# Varying a minibinder against a 2Fe-2S protein

The target is a 2Fe-2S iron-sulfur cluster binding domain-containing protein from Actinomycetes.

Target sequence: MAAFNVVLRRSGRVVRVPPDESVLEALLGAGVRVDSMCHNGLCGTCQTRVVSGHVDHRDSFLTDEERTGNQFMMLCVSRAVDGSDIVLDL

Starting binder: PTLKERALRVFKEDPNKGMILAYLMALRKLNRLRKKKNSPKIERNIKLAMKELKEYVKKGDKKSKKLFDKLVKNIDDPDKASKSIDEFIDYLLN

This is the structural model for those sequences.
């Protein structure tokens, strides 16, 4: 898996997501406040609005239509496609 | 407050009860998707959520165990499952 960056639109912060960590883990480790419970893609608690970027959706929460729309991602399991950057509404 | 906000508050105070709520919320959505258009993937995810829920219910109170047993009996009928899921969520939030 490739590393990538997550850009937080509201703060302007850039957080690196290493290949062995989830977006959720990287954000929590950087002190960014995000909600979570299950960490396995089922409950939807970590759902976050995507401003831009190509998401590889690995969740069990969104519908196929929602995944195609690419407006949300589950931080605990989903990643960027091909190591490209993602911009989150955080 | 939203259901998510209420569940997060429960999780902070009682992590085991919060996890029960998390998997019930997951089952609620999966059951709704199953009613609209079922698939083998949806059924597999329902089985996974039930398996996870069972582990936390083992550590839960007597009523949670009773409500889980009712849900197990009803899970294969999406309308009965919906009612069982909502009953269990209501108990945990009140």
């Amino acid at each position: 898996m490739a590393a990538f960056n997550v850009v937080l639109r509201r703060s302007g912060r850039v957080v690196r997501v290493p290949p062995d960590e989830s977006v959720l883990e990287a954000l929590l480790g950087a002190g960014v406040r995000v909600d979570s419970m299950c960490h396995n893609g089922l409950c939807g608690t970590c759902q976050t609005r995507v401003v831009s970027g190509h998401v590889d959706h690995r969740d069990s929460f969104l519908t196929d239509e929602e995944r195609t729309g690419n407006q949300f991602m589950m931080l605990c399991v989903s990643r960027a496609v091909d190591g490209s950057d993602i911009v989150l509404d955080l | 407050p939203t259901l998510k906000e209420r569940a997060l508050r429960v999780f902070k105070e009682d992590p085991n009860k919060g996890m029960i709520l998390a998997y019930l919320m997951a089952l609620r959505k999966l059951n709704r998707l199953r009613k609209k258009k079922n698939s083998p993937k949806i059924e597999r995810n329902i089985k996974l959520a039930m398996k996870e829920l069972k582990e936390y219910v083992k550590k839960g109170d007597k009523k949670s165990k009773k409500l889980f047993d009712k849900l197990v009996k009803n899970i294969d009928d999406p309308d009965k499952a919906s009612k069982s899921i909502d009953e269990f969520i209501d108990y945990l939030l009140n």

All structures and binding effects described here were predicted by computer, not measured in a laboratory.

## Along the binder's helices

Glutamine in place of Ala7, together with phenylalanine in place of Leu33, appeared detrimental to predicted binding. Ala7 had grazed the target's Met37, and Leu33 had rested on its Thr63. This candidate could not be placed reliably, and neither mutation could be blamed alone. The starting binder remained the current lead.

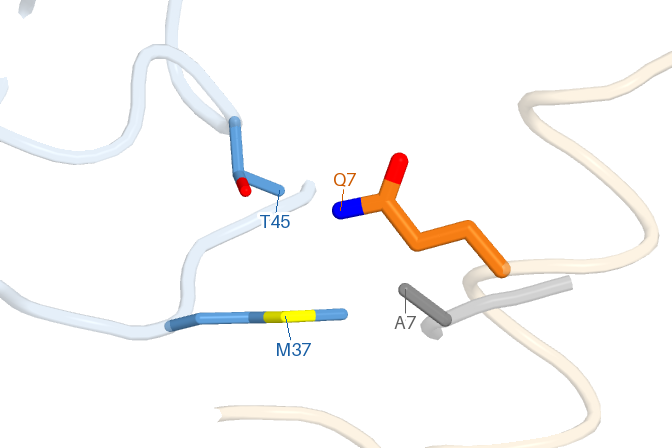
Glutamine (orange) in place of Ala7 (gray), with target residues Met37 and Thr45 (blue). Only one of the repeated predictions is pictured each time, with dashes for its possible hydrogen bonds; a bond that most other predictions lack is treated as absent in the text.

Glutamate in place of Lys4 and arginine in place of Ala22 left the modelled hold far looser. Lys4 had lain against the target's Asp35 and hydrogen-bonded to its Thr45 backbone, while Ala22 had nestled against target Met37 and Cys43. No dependable complex emerged, though charge repulsion and crowding were both plausible.

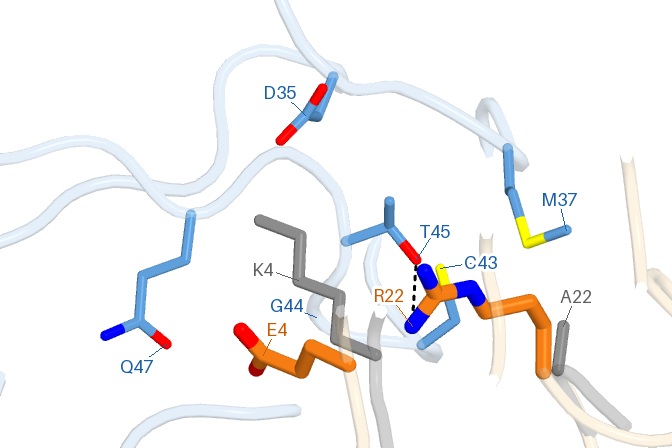
Glutamate and arginine replacing Lys4 and Ala22, near target Asp35, Met37, Cys43 and Thr45.

Carrying isoleucine in place of Met19, the binder formed a weaker predicted interaction than the current lead. The methionine, on helix 2, had touched the target's Met37 and Cys38. The new arrangement was uncertain, but a branched side chain may have fitted this loop less easily.

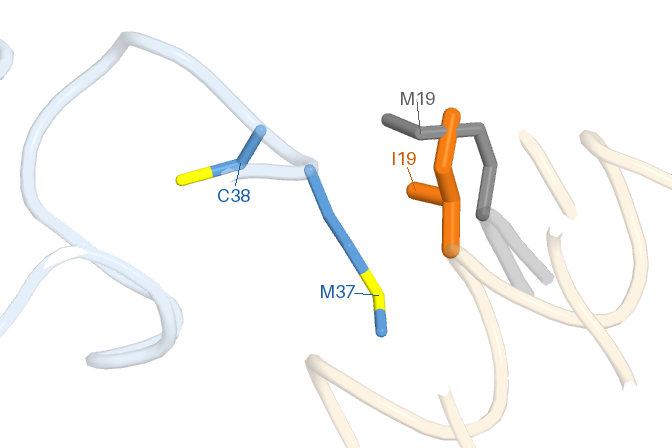
Isoleucine replacing Met19, beside target Met37 and Cys38.

Lysine in place of Asn45 appeared to harm computed binding. The asparagine, on helix 3, had sat against the target's Ser60. Lysine's length or charge may have been unwelcome, although no trustworthy structure was available to show it.

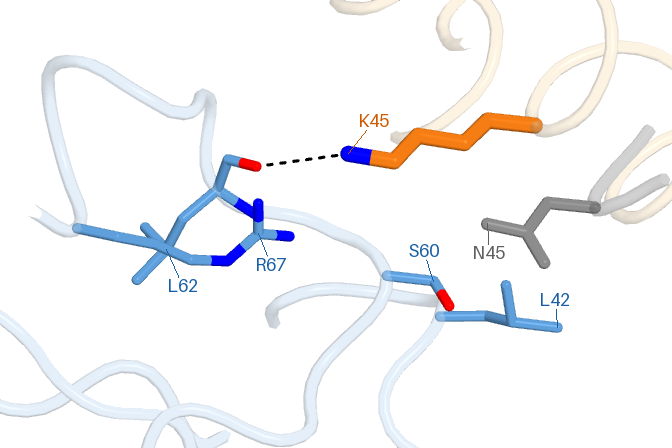
Lysine replacing Asn45, near target Leu42, Ser60 and Arg67.

Histidine in place of Lys29 made the predicted grip far tighter. Like lysine, this helix 2 histidine lay against the target's Phe61 and hydrogen-bonded to its backbone. A salt bridge to target Glu66 disappeared, while binder Ala26 gained contact with target Cys43, suggesting that the compact ring let the helix seat better. This candidate became the current lead.

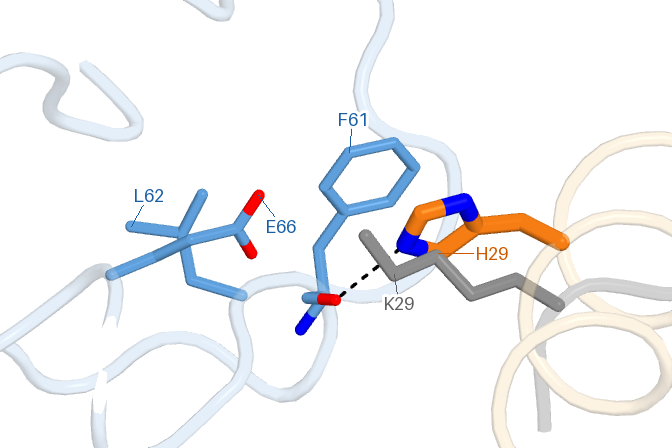
Histidine replacing Lys29, beside target Phe61 and Glu66.

## The target loop from Met37 to Thr45

With arginine in place of Met25, the modelled interaction was far weaker than the current lead's. The helix 2 methionine had only skimmed the target's Thr45. Arginine hydrogen-bonded to that residue, but binder Ala7 lost contact with target Met37, so accommodating it may have disturbed helix 1.

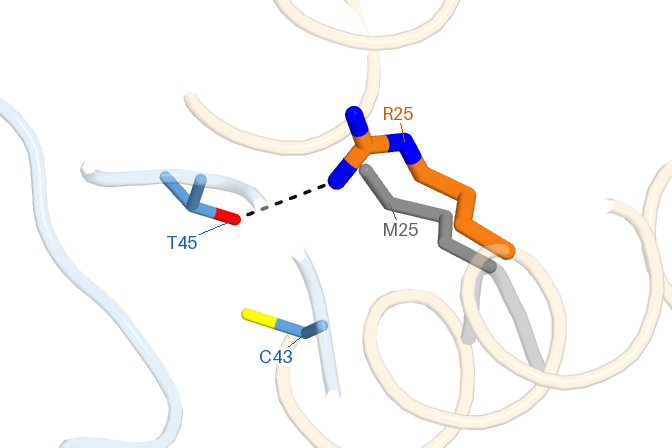
Arginine replacing Met25, near target Cys43 and Thr45.

Glutamine in place of Phe11 appeared beneficial to predicted binding. Both side chains reached from helix 1 to the target's Met37, so the contacts did not explain the gain, though an aromatic ring was evidently unnecessary. Gln11 joined His29 in the current lead.

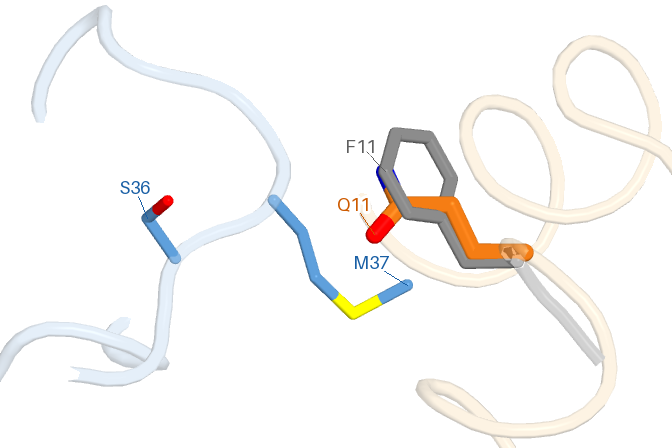
Glutamine replacing Phe11, beside target Ser36 and Met37.

Glutamine in place of Ala49 loosened the computed hold greatly. The helix 3 alanine had just brushed the target's Leu42, and the candidate found no convincing placement. There may have been room for only a small side chain.

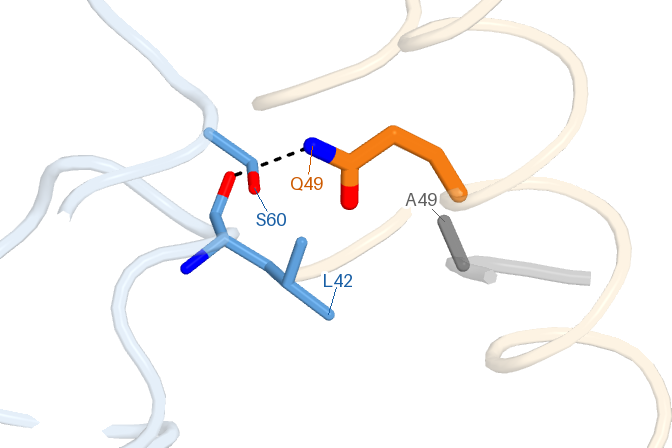
Glutamine replacing Ala49, near target Leu42 and Ser60.

## The target stretch from Ser60 to Arg67

Carrying arginine in place of Leu30, the binder was predicted to interact more weakly than the current lead. Leucine, on helix 2, had scarcely reached the target's Leu42 and Ser60, whereas arginine hydrogen-bonded to both backbones. However, binder Asn45 lost its contact with that serine, and the new bonds may not have repaid the cost of confining a charged group.

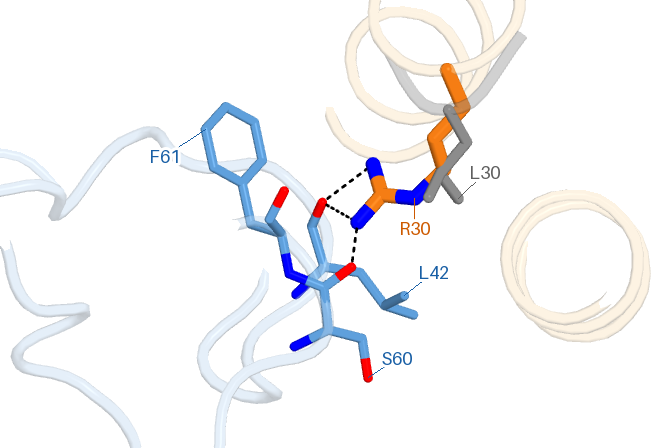
Arginine replacing Leu30, near target Leu42, Ser60 and Phe61.

Tyrosine in place of Leu33 looked unfavorable for modelled binding. It kept leucine's contact with the target's Thr63 and added a hydrogen bond to its Glu66. Among other shifts, binder His29 traded its bond with the target's Phe61 backbone for one with that same glutamate, possibly a poor exchange.

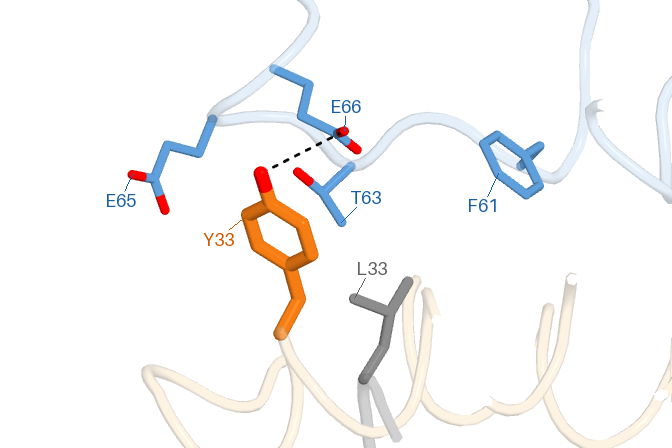
Tyrosine replacing Leu33, near target Phe61, Thr63 and Glu66.

Phenylalanine in place of Lys41 left the predicted hold looser. The helix 3 lysine had formed a salt bridge with the target's Asp64, despite lying near its positively charged Arg67. The ring leaned on target Ser60 and Arg67 instead, which apparently did not make up for the lost charge pair.

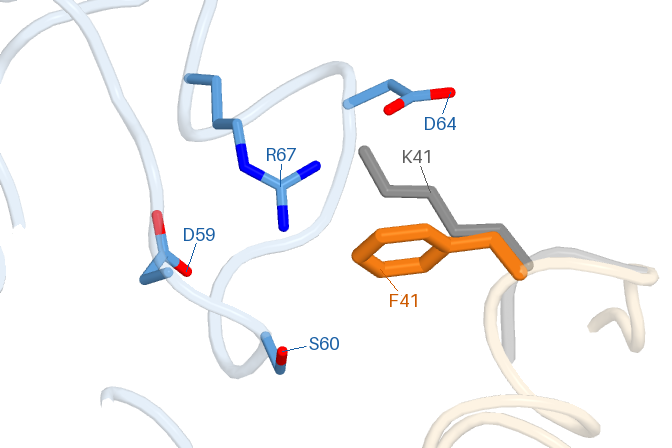
Phenylalanine replacing Lys41, near target Ser60, Asp64 and Arg67.

## From the target's Asp35 to its Cys43

With asparagine in place of Lys4 and methionine in place of Ala22, the computed interaction was much weaker than the current lead's. Lys4 had been making a salt bridge to target Asp35 alongside its backbone bond to target Thr45. The complex was too uncertain to read, but asparagine may have been too short and methionine too bulky.

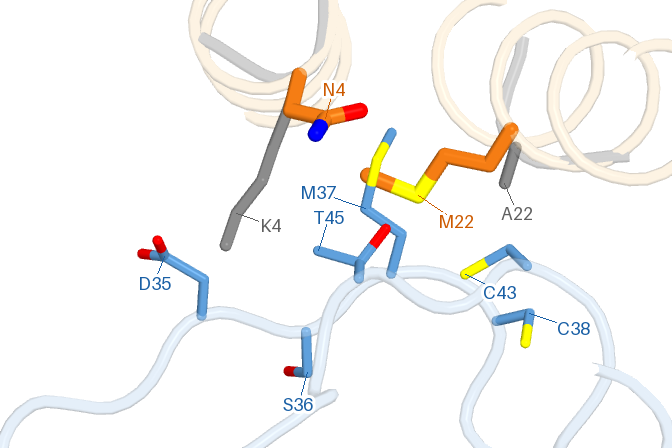
Asparagine and methionine replacing Lys4 and Ala22, overlaid on the earlier pose near target Asp35, Met37, Cys43 and Thr45.

Asparagine in place of Lys4, now with glutamine in place of Lys41, appeared highly detrimental to predicted binding. Asn4 hardly reached the target's Thr45, and Gln41 made no lasting contact. The salt bridges to target Asp35 and Asp64 were gone, and binder Met19 and Ala22 lost touch with target Cys38 and Cys43, respectively. The lysines may together have steadied the packing between them.

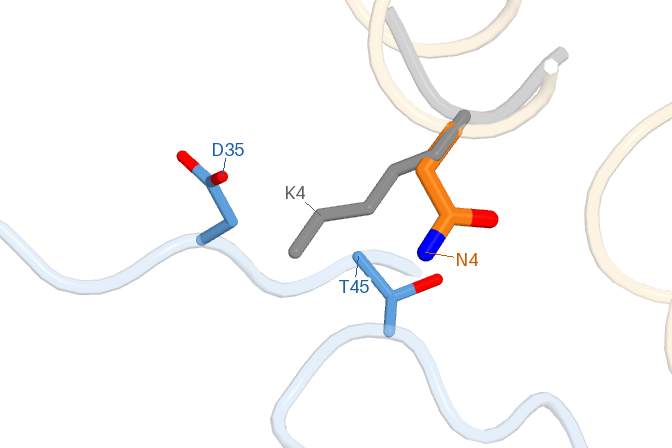
Asparagine replacing Lys4, near target Asp35 and Thr45.

Glutamine in place of Met19 and histidine in place of Glu52 tightened the modelled hold. Where methionine had rested on target Cys38, Gln19 hydrogen-bonded to the target's Met37 backbone. His52, on helix 3, bonded to target Asn40, which glutamate had only grazed, and binder Gln11 gained a bond to the target's Ser36 backbone. These polar partners probably suited the loop, though neither mutation was tested alone. Both entered the current lead.

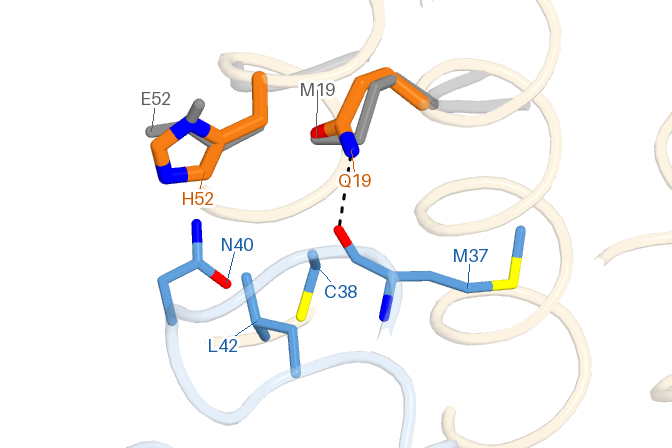
Glutamine and histidine replacing Met19 and Glu52, near target Met37, Cys38 and Asn40.

Carrying glutamine in place of Ala26, the binder formed a far weaker predicted interaction than the current lead. The helix 2 alanine had fitted against the target's Leu42 and Cys43. No reliable arrangement was found, consistent with a longer side chain pushing the surfaces apart.

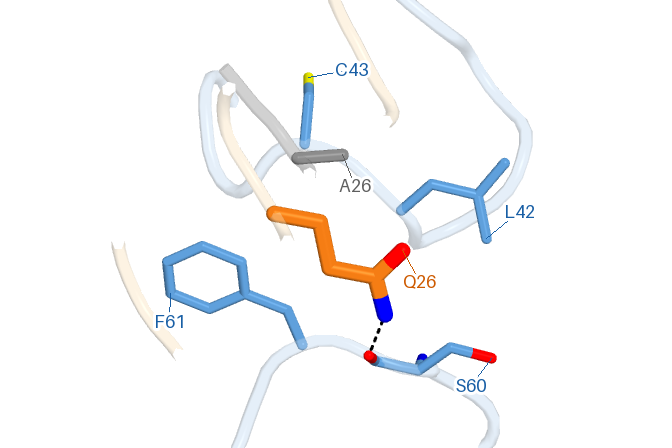
Glutamine replacing Ala26, beside target Leu42 and Cys43.

Isoleucine in place of Ala22 appeared very damaging to computed binding. Alanine had been tucked among the target's Met37, Cys38 and Cys43, and the candidate's placement was uncertain. Since isoleucine is also nonpolar, size was the likely problem, which would fit the earlier arginine and methionine candidates too.

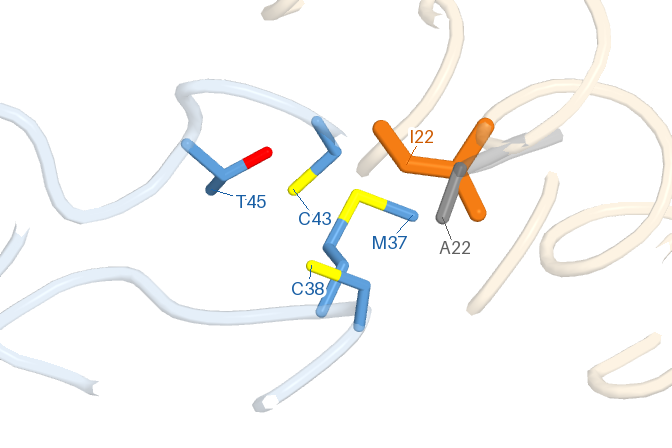
Isoleucine replacing Ala22, beside target Met37, Cys38 and Cys43.

Phenylalanine in place of Leu48 left the expected grip looser than the current lead's. Either side chain met the target's Leu42 from helix 3, but binder His52 lost its hydrogen bond to target Asn40. The larger ring may have nudged the histidine, one helical turn away.

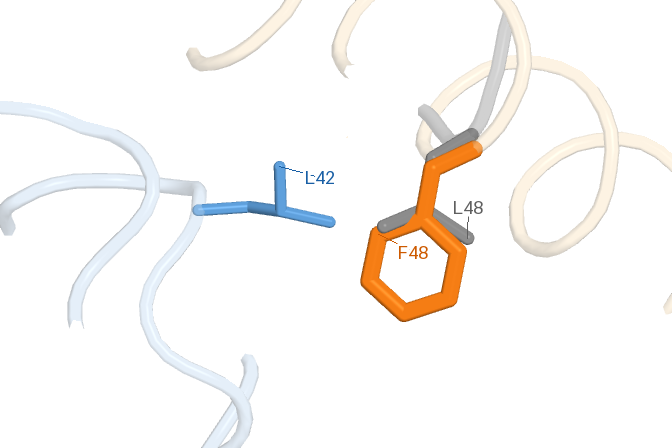
Phenylalanine replacing Leu48, beside target Leu42.

## The interface as a whole

The best design carried Gln11, Gln19, His29 and His52. Its predicted binding was far better than the starting binder's, and its interface was modelled with confidence.

Final sequence: PTLKERALRVQKEDPNKGQILAYLMALRHLNRLRKKKNSPKIERNIKLAMKHLKEYVKKGDKKSKKLFDKLVKNIDDPDKASKSIDEFIDYLLN

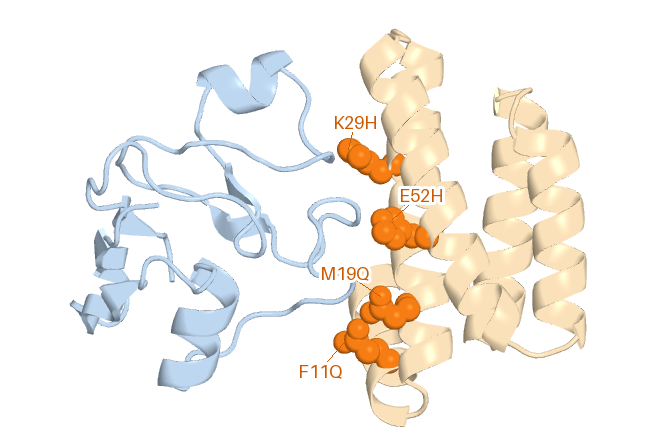
The final complex, with the target pale blue, the binder pale orange and side chains that differ from the start as orange spheres.

For this target, the predictions favored small side chains against the cysteine-bearing loop: alanine at binder positions 22 and 26, and at 49 nearby. Around these, they favored hydrogen-bonding residues, with Gln11 and Gln19 meeting the target's Ser36 and Met37 backbone, His29 its Phe61 backbone, and Tyr23 (never varied) and His52 its Asn40. Binder Lys4 and Lys41 paired with target Asp35 and Asp64, although Lys4 was only changed alongside other residues. Medium-sized side chains completed the fit, with binder Leu33, Asn45 and Leu48 against target Thr63, Ser60 and Leu42, respectively.

On the binder, the predictions disfavored enlarging those alanines, aromatic rings at 33, 41 or 48, isoleucine at 19, and long positive side chains at 25, 30 or 45. Several candidates gained a hydrogen bond while losing an existing contact and fared worse, so a new bond was best judged alongside what changed around it.